# Fitting an antibody to a PqqD family protein

A site that mixes exposed strand backbone, hydrophobic side chains and charged groups poses a chemical problem: a binder must cover the oily surface without leaving polar atoms unpaired. Here the site belongs to a PqqD family protein from an Acidobacteriota bacterium, and the binder is an antibody Fv. All structures and outcomes below are computed predictions, untested by experiment.

Target sequence: MQYFIRSESVVSRVIAGETLIIPVRKGVGDLASIYSLNPVATVIWQAIQQPCHKQEIVTAIEQEFAGDRQQIEHDVDSFLDEMHSAGLIAPVEPRALGVSA

Starting design: VH: QVQLVESGGGLVKPGGSLRLSCAASGFTFSDNPMNWVRQAPGKGLEWVGRISSKDYGYTTDHAAPVKGRFAISRDDSENTLYLQMNSLKTEDTAVYYCTTYQTSGRFILVYDGDVWGQGTMVTVSS VL: DIQMTQSPSSLSASVGDRVTITCRAGQSDEGLYNWYQQKPGKAPKLLIYADDILESGVPSRFSGSGSGTDFTLTISSLQREDFATYYCQQLDAGWSFGGGTKVEIK

A model of the two together, with the target as the first chain:
Amino acid sequence: MQYFIRSESVVSRVIAGETLIIPVRKGVGDLASIYSLNPVATVIWQAIQQPCHKQEIVTAIEQEFAGDRQQIEHDVDSFLDEMHSAGLIAPVEPRALGVSA
Amino acid sequence: QVQLVESGGGLVKPGGSLRLSCAASGFTFSDNPMNWVRQAPGKGLEWVGRISSKDYGYTTDHAAPVKGRFAISRDDSENTLYLQMNSLKTEDTAVYYCTTYQTSGRFILVYDGDVWGQGTMVTVSS
Amino acid sequence: DIQMTQSPSSLSASVGDRVTITCRAGQSDEGLYNWYQQKPGKAPKLLIYADDILESGVPSRFSGSGSGTDFTLTISSLQREDFATYYCQQLDAGWSFGGGTKVEIK
């Protein structure tokens, strides 16, 4: 069971109703760009304010959007991969959080 | 090729109306918020307003001097942004630009530079 | 609306000079600041976004700095192609532009 947290290398701002992710330390983790999140990505980002695993994220999306749960799980997998590759989130082990497997 | 092209400018009398168009190509128009910025002759840049993307519900916001007189709309099927200008005043005389940042990605949109049109001139004069 | 005070409104400089342009917001809410270059008859061109990130293709002699309400564009060694008007911009709910700084050849 894998948990995710936000990278400490970024902050987020809501500007004109859109969530932007902005680097805190220029060049750290190749974050030389500003990222804009679509509405689904925003829900995921908000859920990860504290350590969060995939099923909690899927549940949060189901509360905000209509859709087939299997498709939502697939999209969440793709989104988490994209965010991790961009350096916006990181996996965390349950032991580091004090959560037993 | 990423491009924005404004059209519809011209000479109009005070109190009149005019509709500007901005044709977009070379990027996914529906994913991007769009802005209008104007520049009076020999003066600086002034933001006019913005319309959000489809995902954010096409909400609009306008600068105070034009609120209630100007309306921003878009047609994503035609890749076109519009500015309806009513109750025009001489101080609305300017070159009008449409502009946005282009983005790429599926869930996380990476900004990939700004895009501006060439501008269209609106002259409000008796 | 946030008022942006940009200074100077104009300056004269020679090729090779270090040029500094400042921009001050009336209020700060941790909005983002951009800098644009505009040449006569052309649309503005983004130089620096998010306070200090250089746009692709922009020479490294351009730099941005600052925080809160005070922001600076610096050109470390002015070149002939840098004679233009420069605008700061704050991104917030509505955009705000500075009044511009015209950089002229001495």

Binder residues are marked VH or VL, and numbering runs sequentially along each chain, not by an antibody scheme. Each trial changes the working design, the best one so far.

## Trial 1

VH S52K alters a CDR-H2 serine with no steady contact, and VL I53F alters a CDR-L2 isoleucine resting on target P23. Relative to the starting design, is this variant predicted to be a tighter or a looser binder?

Tighter, and both changes are kept. VH K52 hydrogen-bonds to the backbone of target A16, and VL F53 covers target P23 and R25, although VH R50 leaves target A16. Either new contact could explain the gain.

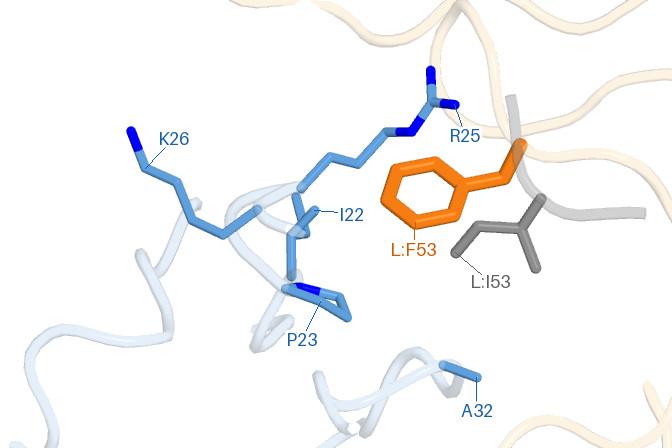
VL I53F, with the old side chain gray, the new one orange, and target residues including P23 and R25 blue. These views use one predicted model apiece and draw its polar contacts as dashes; a bond that most other predictions lack is treated as absent in the text.

## Trial 2

VH D55 and Y56 lie against target P39, and Y56 also touches target E18 and hydrogen-bonds to the backbone of target L37. In CDR-H3, VH Y111 pairs backbones with target I34. What happens to predicted affinity when VH D55E/Y56S/Y111R is introduced?

It falls sharply. No reliable bound structure emerges, so blaming the lost VH Y56 ring is only an inference.

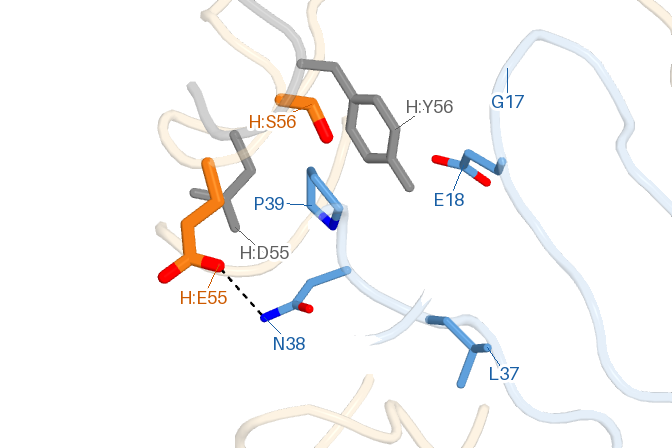
VH D55E/Y56S beside target E18, L37 and P39.

## Trial 3

VH Y56 spans target E18, L37 and P39, while VL A93 in CDR-L3 grazes target A16. How would modelled binding shift with VH Y56H and VL A93V?

It would likely weaken. Histidine still meets target E18 and P39 but lacks the hydrogen bond, and valine remains peripheral. The smaller, more polar ring is the likelier cause.

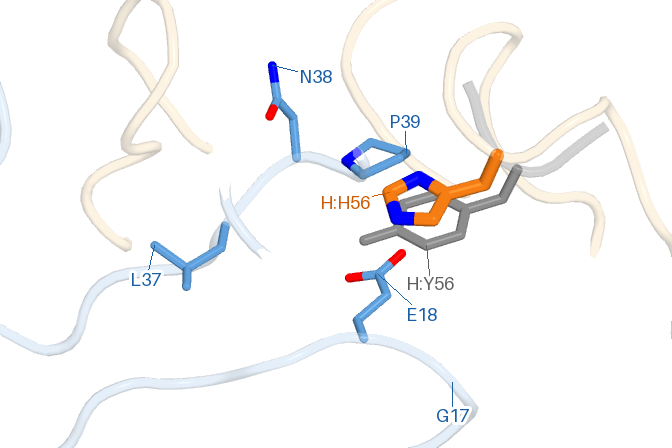
VH Y56H near target E18, L37 and P39.

## Trial 4

VH Y56T/Y111W replaces the tyrosine on target E18, L37 and P39 and the one paired with target I34. Which is predicted to bind more tightly, this variant or the working design?

The working design. Threonine retains only target P39. Tryptophan keeps the backbone pairing, lies against target L20 and I34 and hydrogen-bonds to target S36, but these gains apparently cannot repay the loss at VH 56.

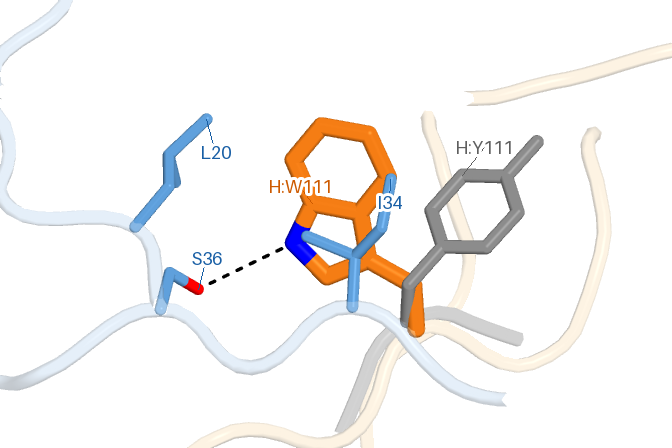
VH Y111W with target L20, I34 and S36.

## Trial 5

VH Y56F/R106G/L109Y alters the tyrosine bonded to target L37, an arginine that bonds to target N38 and forms a salt bridge with target D75, and a leucine paired with target S36. Is predicted binding stronger or weaker?

Neither; about equal, so the working design stands. Phenylalanine loses the hydrogen bond but covers target E18, N38 and P39, suggesting that the ring matters more than its hydroxyl. Glycine gives up the salt bridge, while VH Y109 keeps the pairing and reaches target N38, so gains and losses may cancel.

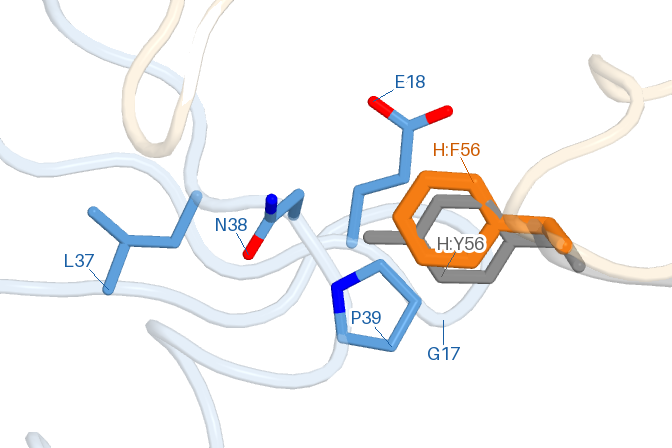
VH Y56F beside target E18, N38 and P39.

## Trial 6

VH I108 nestles among target Y35, L37, E82, M83 and L88, and VH Y111 pairs with target I34. Up, down or flat: how does VH I108V/Y111Q affect computed binding?

Flat, and neither change is kept. Valine occupies much the same hydrophobic patch, trading target L88 for F79. Glutamine preserves the pairing, plausibly because a backbone hydrogen bond needs no particular side chain.

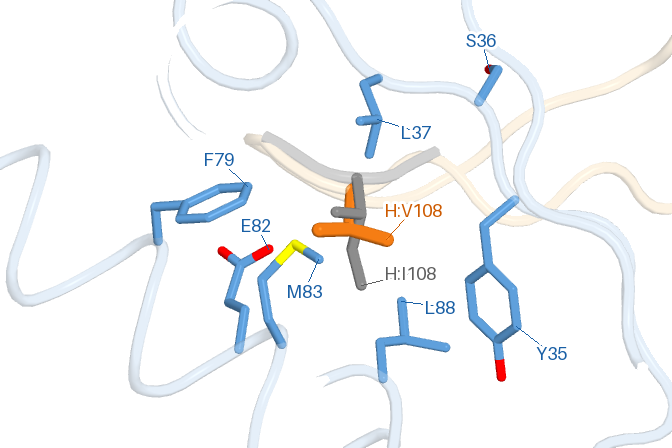
VH I108V among target Y35, L37, F79 and M83.

## Trial 7

VH Y56I/V110Q comes with VL G31V. The tyrosine meets target E18, L37 and P39, the valine rests on target Y35, and the glycine brushes target R13 and I15. Is this variant predicted to bind more tightly or more loosely than the working design?

Far more loosely. Its placement is too uncertain to read contacts from. Branched isoleucine may substitute poorly for a flat ring, but the other changes could contribute.

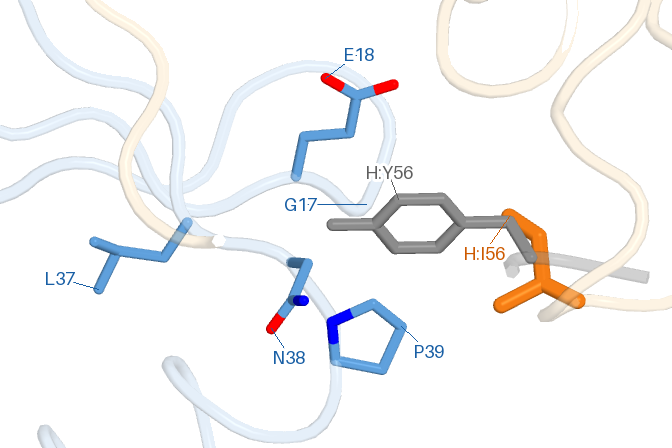
VH Y56I, laid onto the earlier design's pose, near target E18, L37 and P39.

## Trial 8

VH Y56K alone replaces the tyrosine that lies on target E18 and P39 and bonds to target L37. What happens to predicted affinity?

It falls steeply, leaving no dependable bound arrangement. Lysine might seem a natural partner for target E18, but this spot appears to need a broad ring more than an opposite charge.

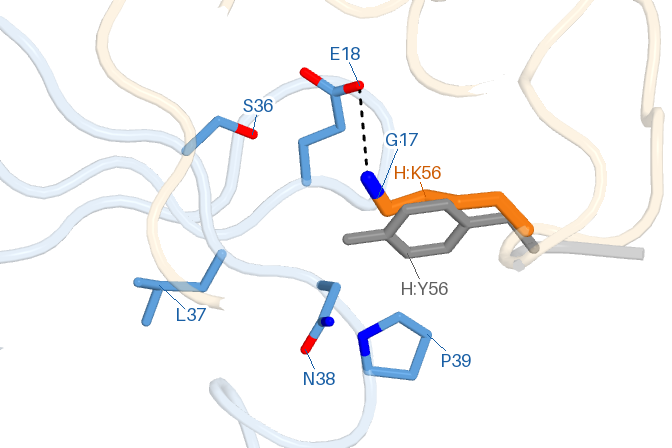
VH Y56K with target E18, L37 and P39.

## Trial 9

VH L109 lies against target S36 and pairs with its backbone. How would modelled binding shift if the binder took on VH L109K?

It would probably strengthen, and the change is carried forward. Lysine makes the same contacts, while VH R106 loses its salt bridge to target D75 and VH F107 its hydrogen bond to target E82. The contacts do not explain the gain, though lysine may suit these polar surroundings better.

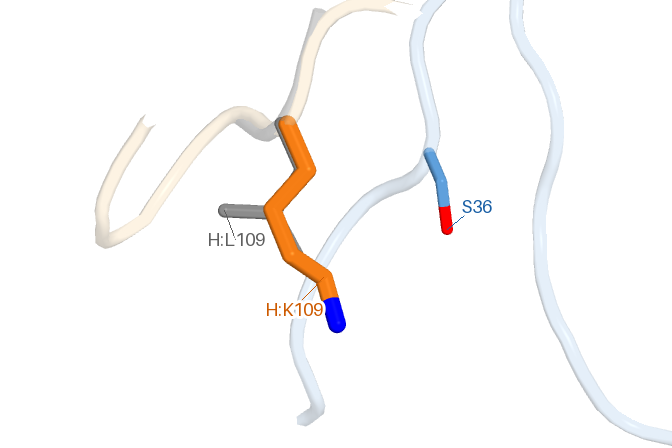
VH L109K next to target S36.

## Trial 10

VH V110K replaces the valine on target Y35, and VL L91E/A93E replaces CDR-L3 residues that skim target I15 and A16. Compare this variant with the working design: which is expected to bind more tightly?

The variant, by a wide margin, and all three changes stay. The longer lysine reaches target S33 as well as Y35, while the glutamates remain marginal. Added reach or altered electrostatics might help, but no single change can be credited.

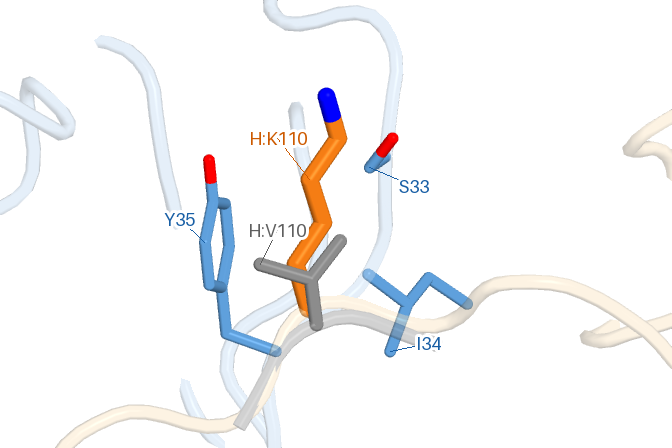
VH V110K alongside target S33, I34 and Y35.

## Trial 11

VH F107 pairs backbones with target N38 and leans on helical target residues F79 and E82, while VH Y111 pairs with target I34. Which word fits predicted binding after VH F107I/Y111M: stronger or weaker?

Weaker. Both pairings survive and methionine settles against target I34, but isoleucine loses target E82, and VL L32 slips off target I22. Removing two aromatic rings may loosen the fit.

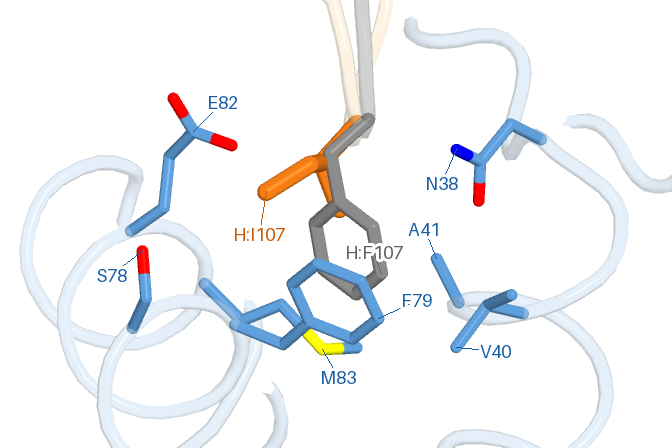
VH F107I near target N38, F79 and E82.

## Trial 12

VH Y56L/K109S replaces the tyrosine at target E18, L37 and P39 and the lysine on target S36. Does computed binding go up, go down or stay flat?

Far down. Leucine touches target E18 and P39 without the hydrogen bond, and serine keeps only its backbone pairing. Hydrophobic bulk probably cannot stand in for the ring, though losing the favorable lysine may also cost.

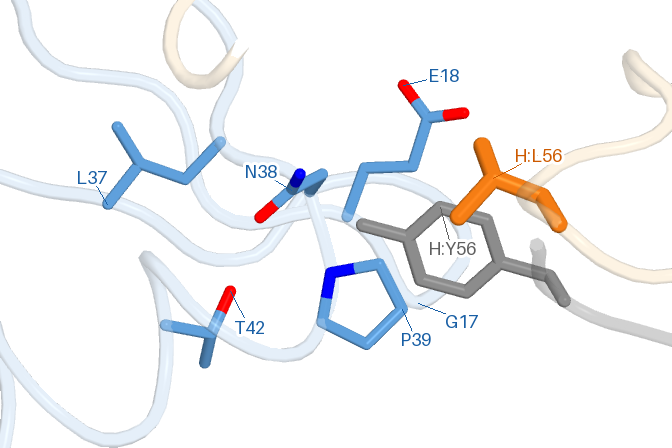
VH Y56L beside target E18, L37 and P39.

## Trial 13

VH F107I/I108T alters the phenylalanine on target F79 and E82 and the isoleucine in the patch around target L37 and M83. VL Y49W alters a framework residue on target I34. Is the combined variant a tighter or a looser binder?

Neither; predicted affinity roughly matches the working design, which is retained. VH I107 now reaches target N38, A41, F79 and E82. Threonine gives up target Y35 and L37 but hydrogen-bonds to target E82, and tryptophan stays on target I34. New polar contacts may offset the lost packing.

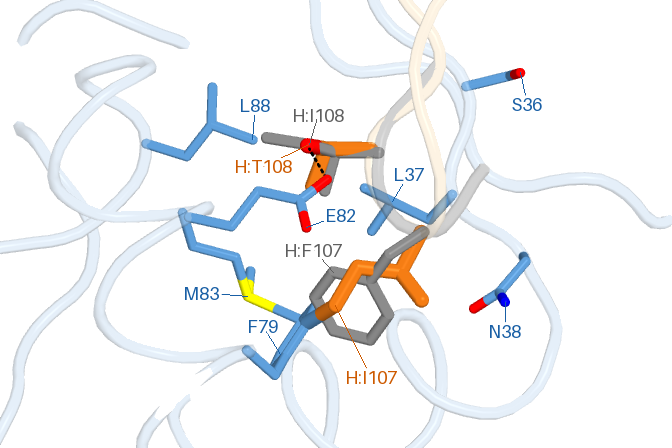
VH F107I/I108T among target L37, N38, F79, E82 and M83.

## Trial 14

In CDR-H3, VH Y101 only grazes target E18, and VH Q102 has no lasting contact. What happens to predicted affinity with VH Y101F/Q102V?

It rises, and both changes are kept. Neither new residue steadily touches the target, so contacts offer no explanation. An effect on loop shape is possible.

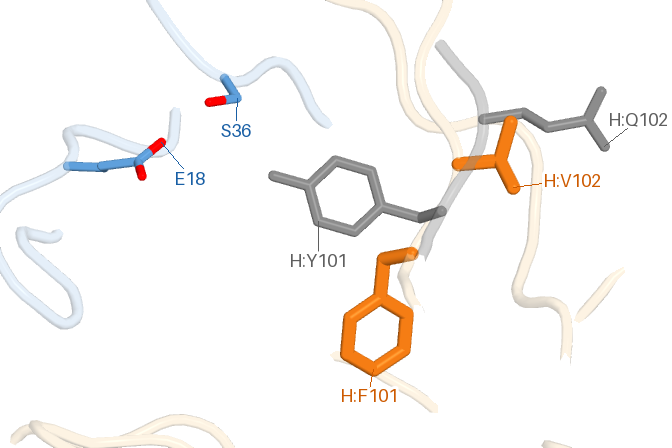
VH Y101F/Q102V with target E18 and S36.

## Trial 15

VH D55 touches target P39, and VL L32 in CDR-L1 sits against target R13, I15 and I22. How would modelled binding shift with VH D55T and VL L32F?

It would likely weaken greatly. Threonine keeps target P39, but phenylalanine exchanges target R13 and I22 for L20, and VL F53 loses target R25. The larger ring may disturb VL's fit, although removing the aspartate's charge could also matter.

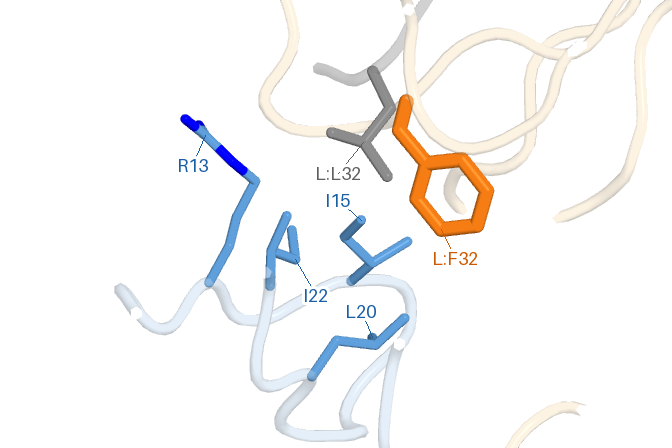
VL L32F among target R13, I15, L20 and I22.

## The resulting design

The best design carries VH S52K/Y101F/Q102V/L109K/V110K and VL I53F/L91E/A93E. It has a confidently modelled interface and is predicted to bind far better than the start.

Final sequence: VH: QVQLVESGGGLVKPGGSLRLSCAASGFTFSDNPMNWVRQAPGKGLEWVGRIKSKDYGYTTDHAAPVKGRFAISRDDSENTLYLQMNSLKTEDTAVYYCTTFVTSGRFIKKYDGDVWGQGTMVTVSS VL: DIQMTQSPSSLSASVGDRVTITCRAGQSDEGLYNWYQQKPGKAPKLLIYADDFLESGVPSRFSGSGSGTDFTLTISSLQREDFATYYCQQEDEGWSFGGGTKVEIK

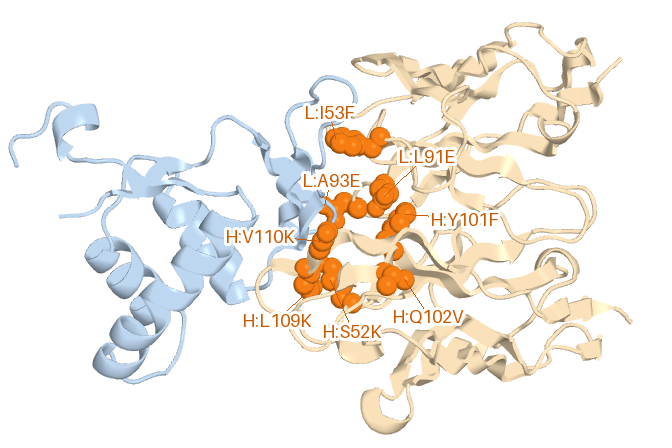
The whole final complex, with the target pale blue, the binder pale orange and side chains that differ from the start as orange spheres.

## What this target wants

The predictions favor a CDR-H3 whose backbone at VH 107, 109 and 111 pairs with target N38, S36 and I34. Phenylalanine at VH 107 and isoleucine at VH 108 fill the neighboring hydrophobic surface, though smaller residues break even in some combinations. Lysine is favored at VH 109. VH 56 does best with a six-membered aromatic ring against target E18 and P39.

The predictions also favor, only as groups, VH K52 with VL F53, VH K110 with VL E91/E93, and VH F101/V102. They argue against lysine at VH 56 and, less directly, against histidine, small polar or aliphatic residues there. They also disfavor VH F107I/Y111M and the combination of VH D55T with VL L32F.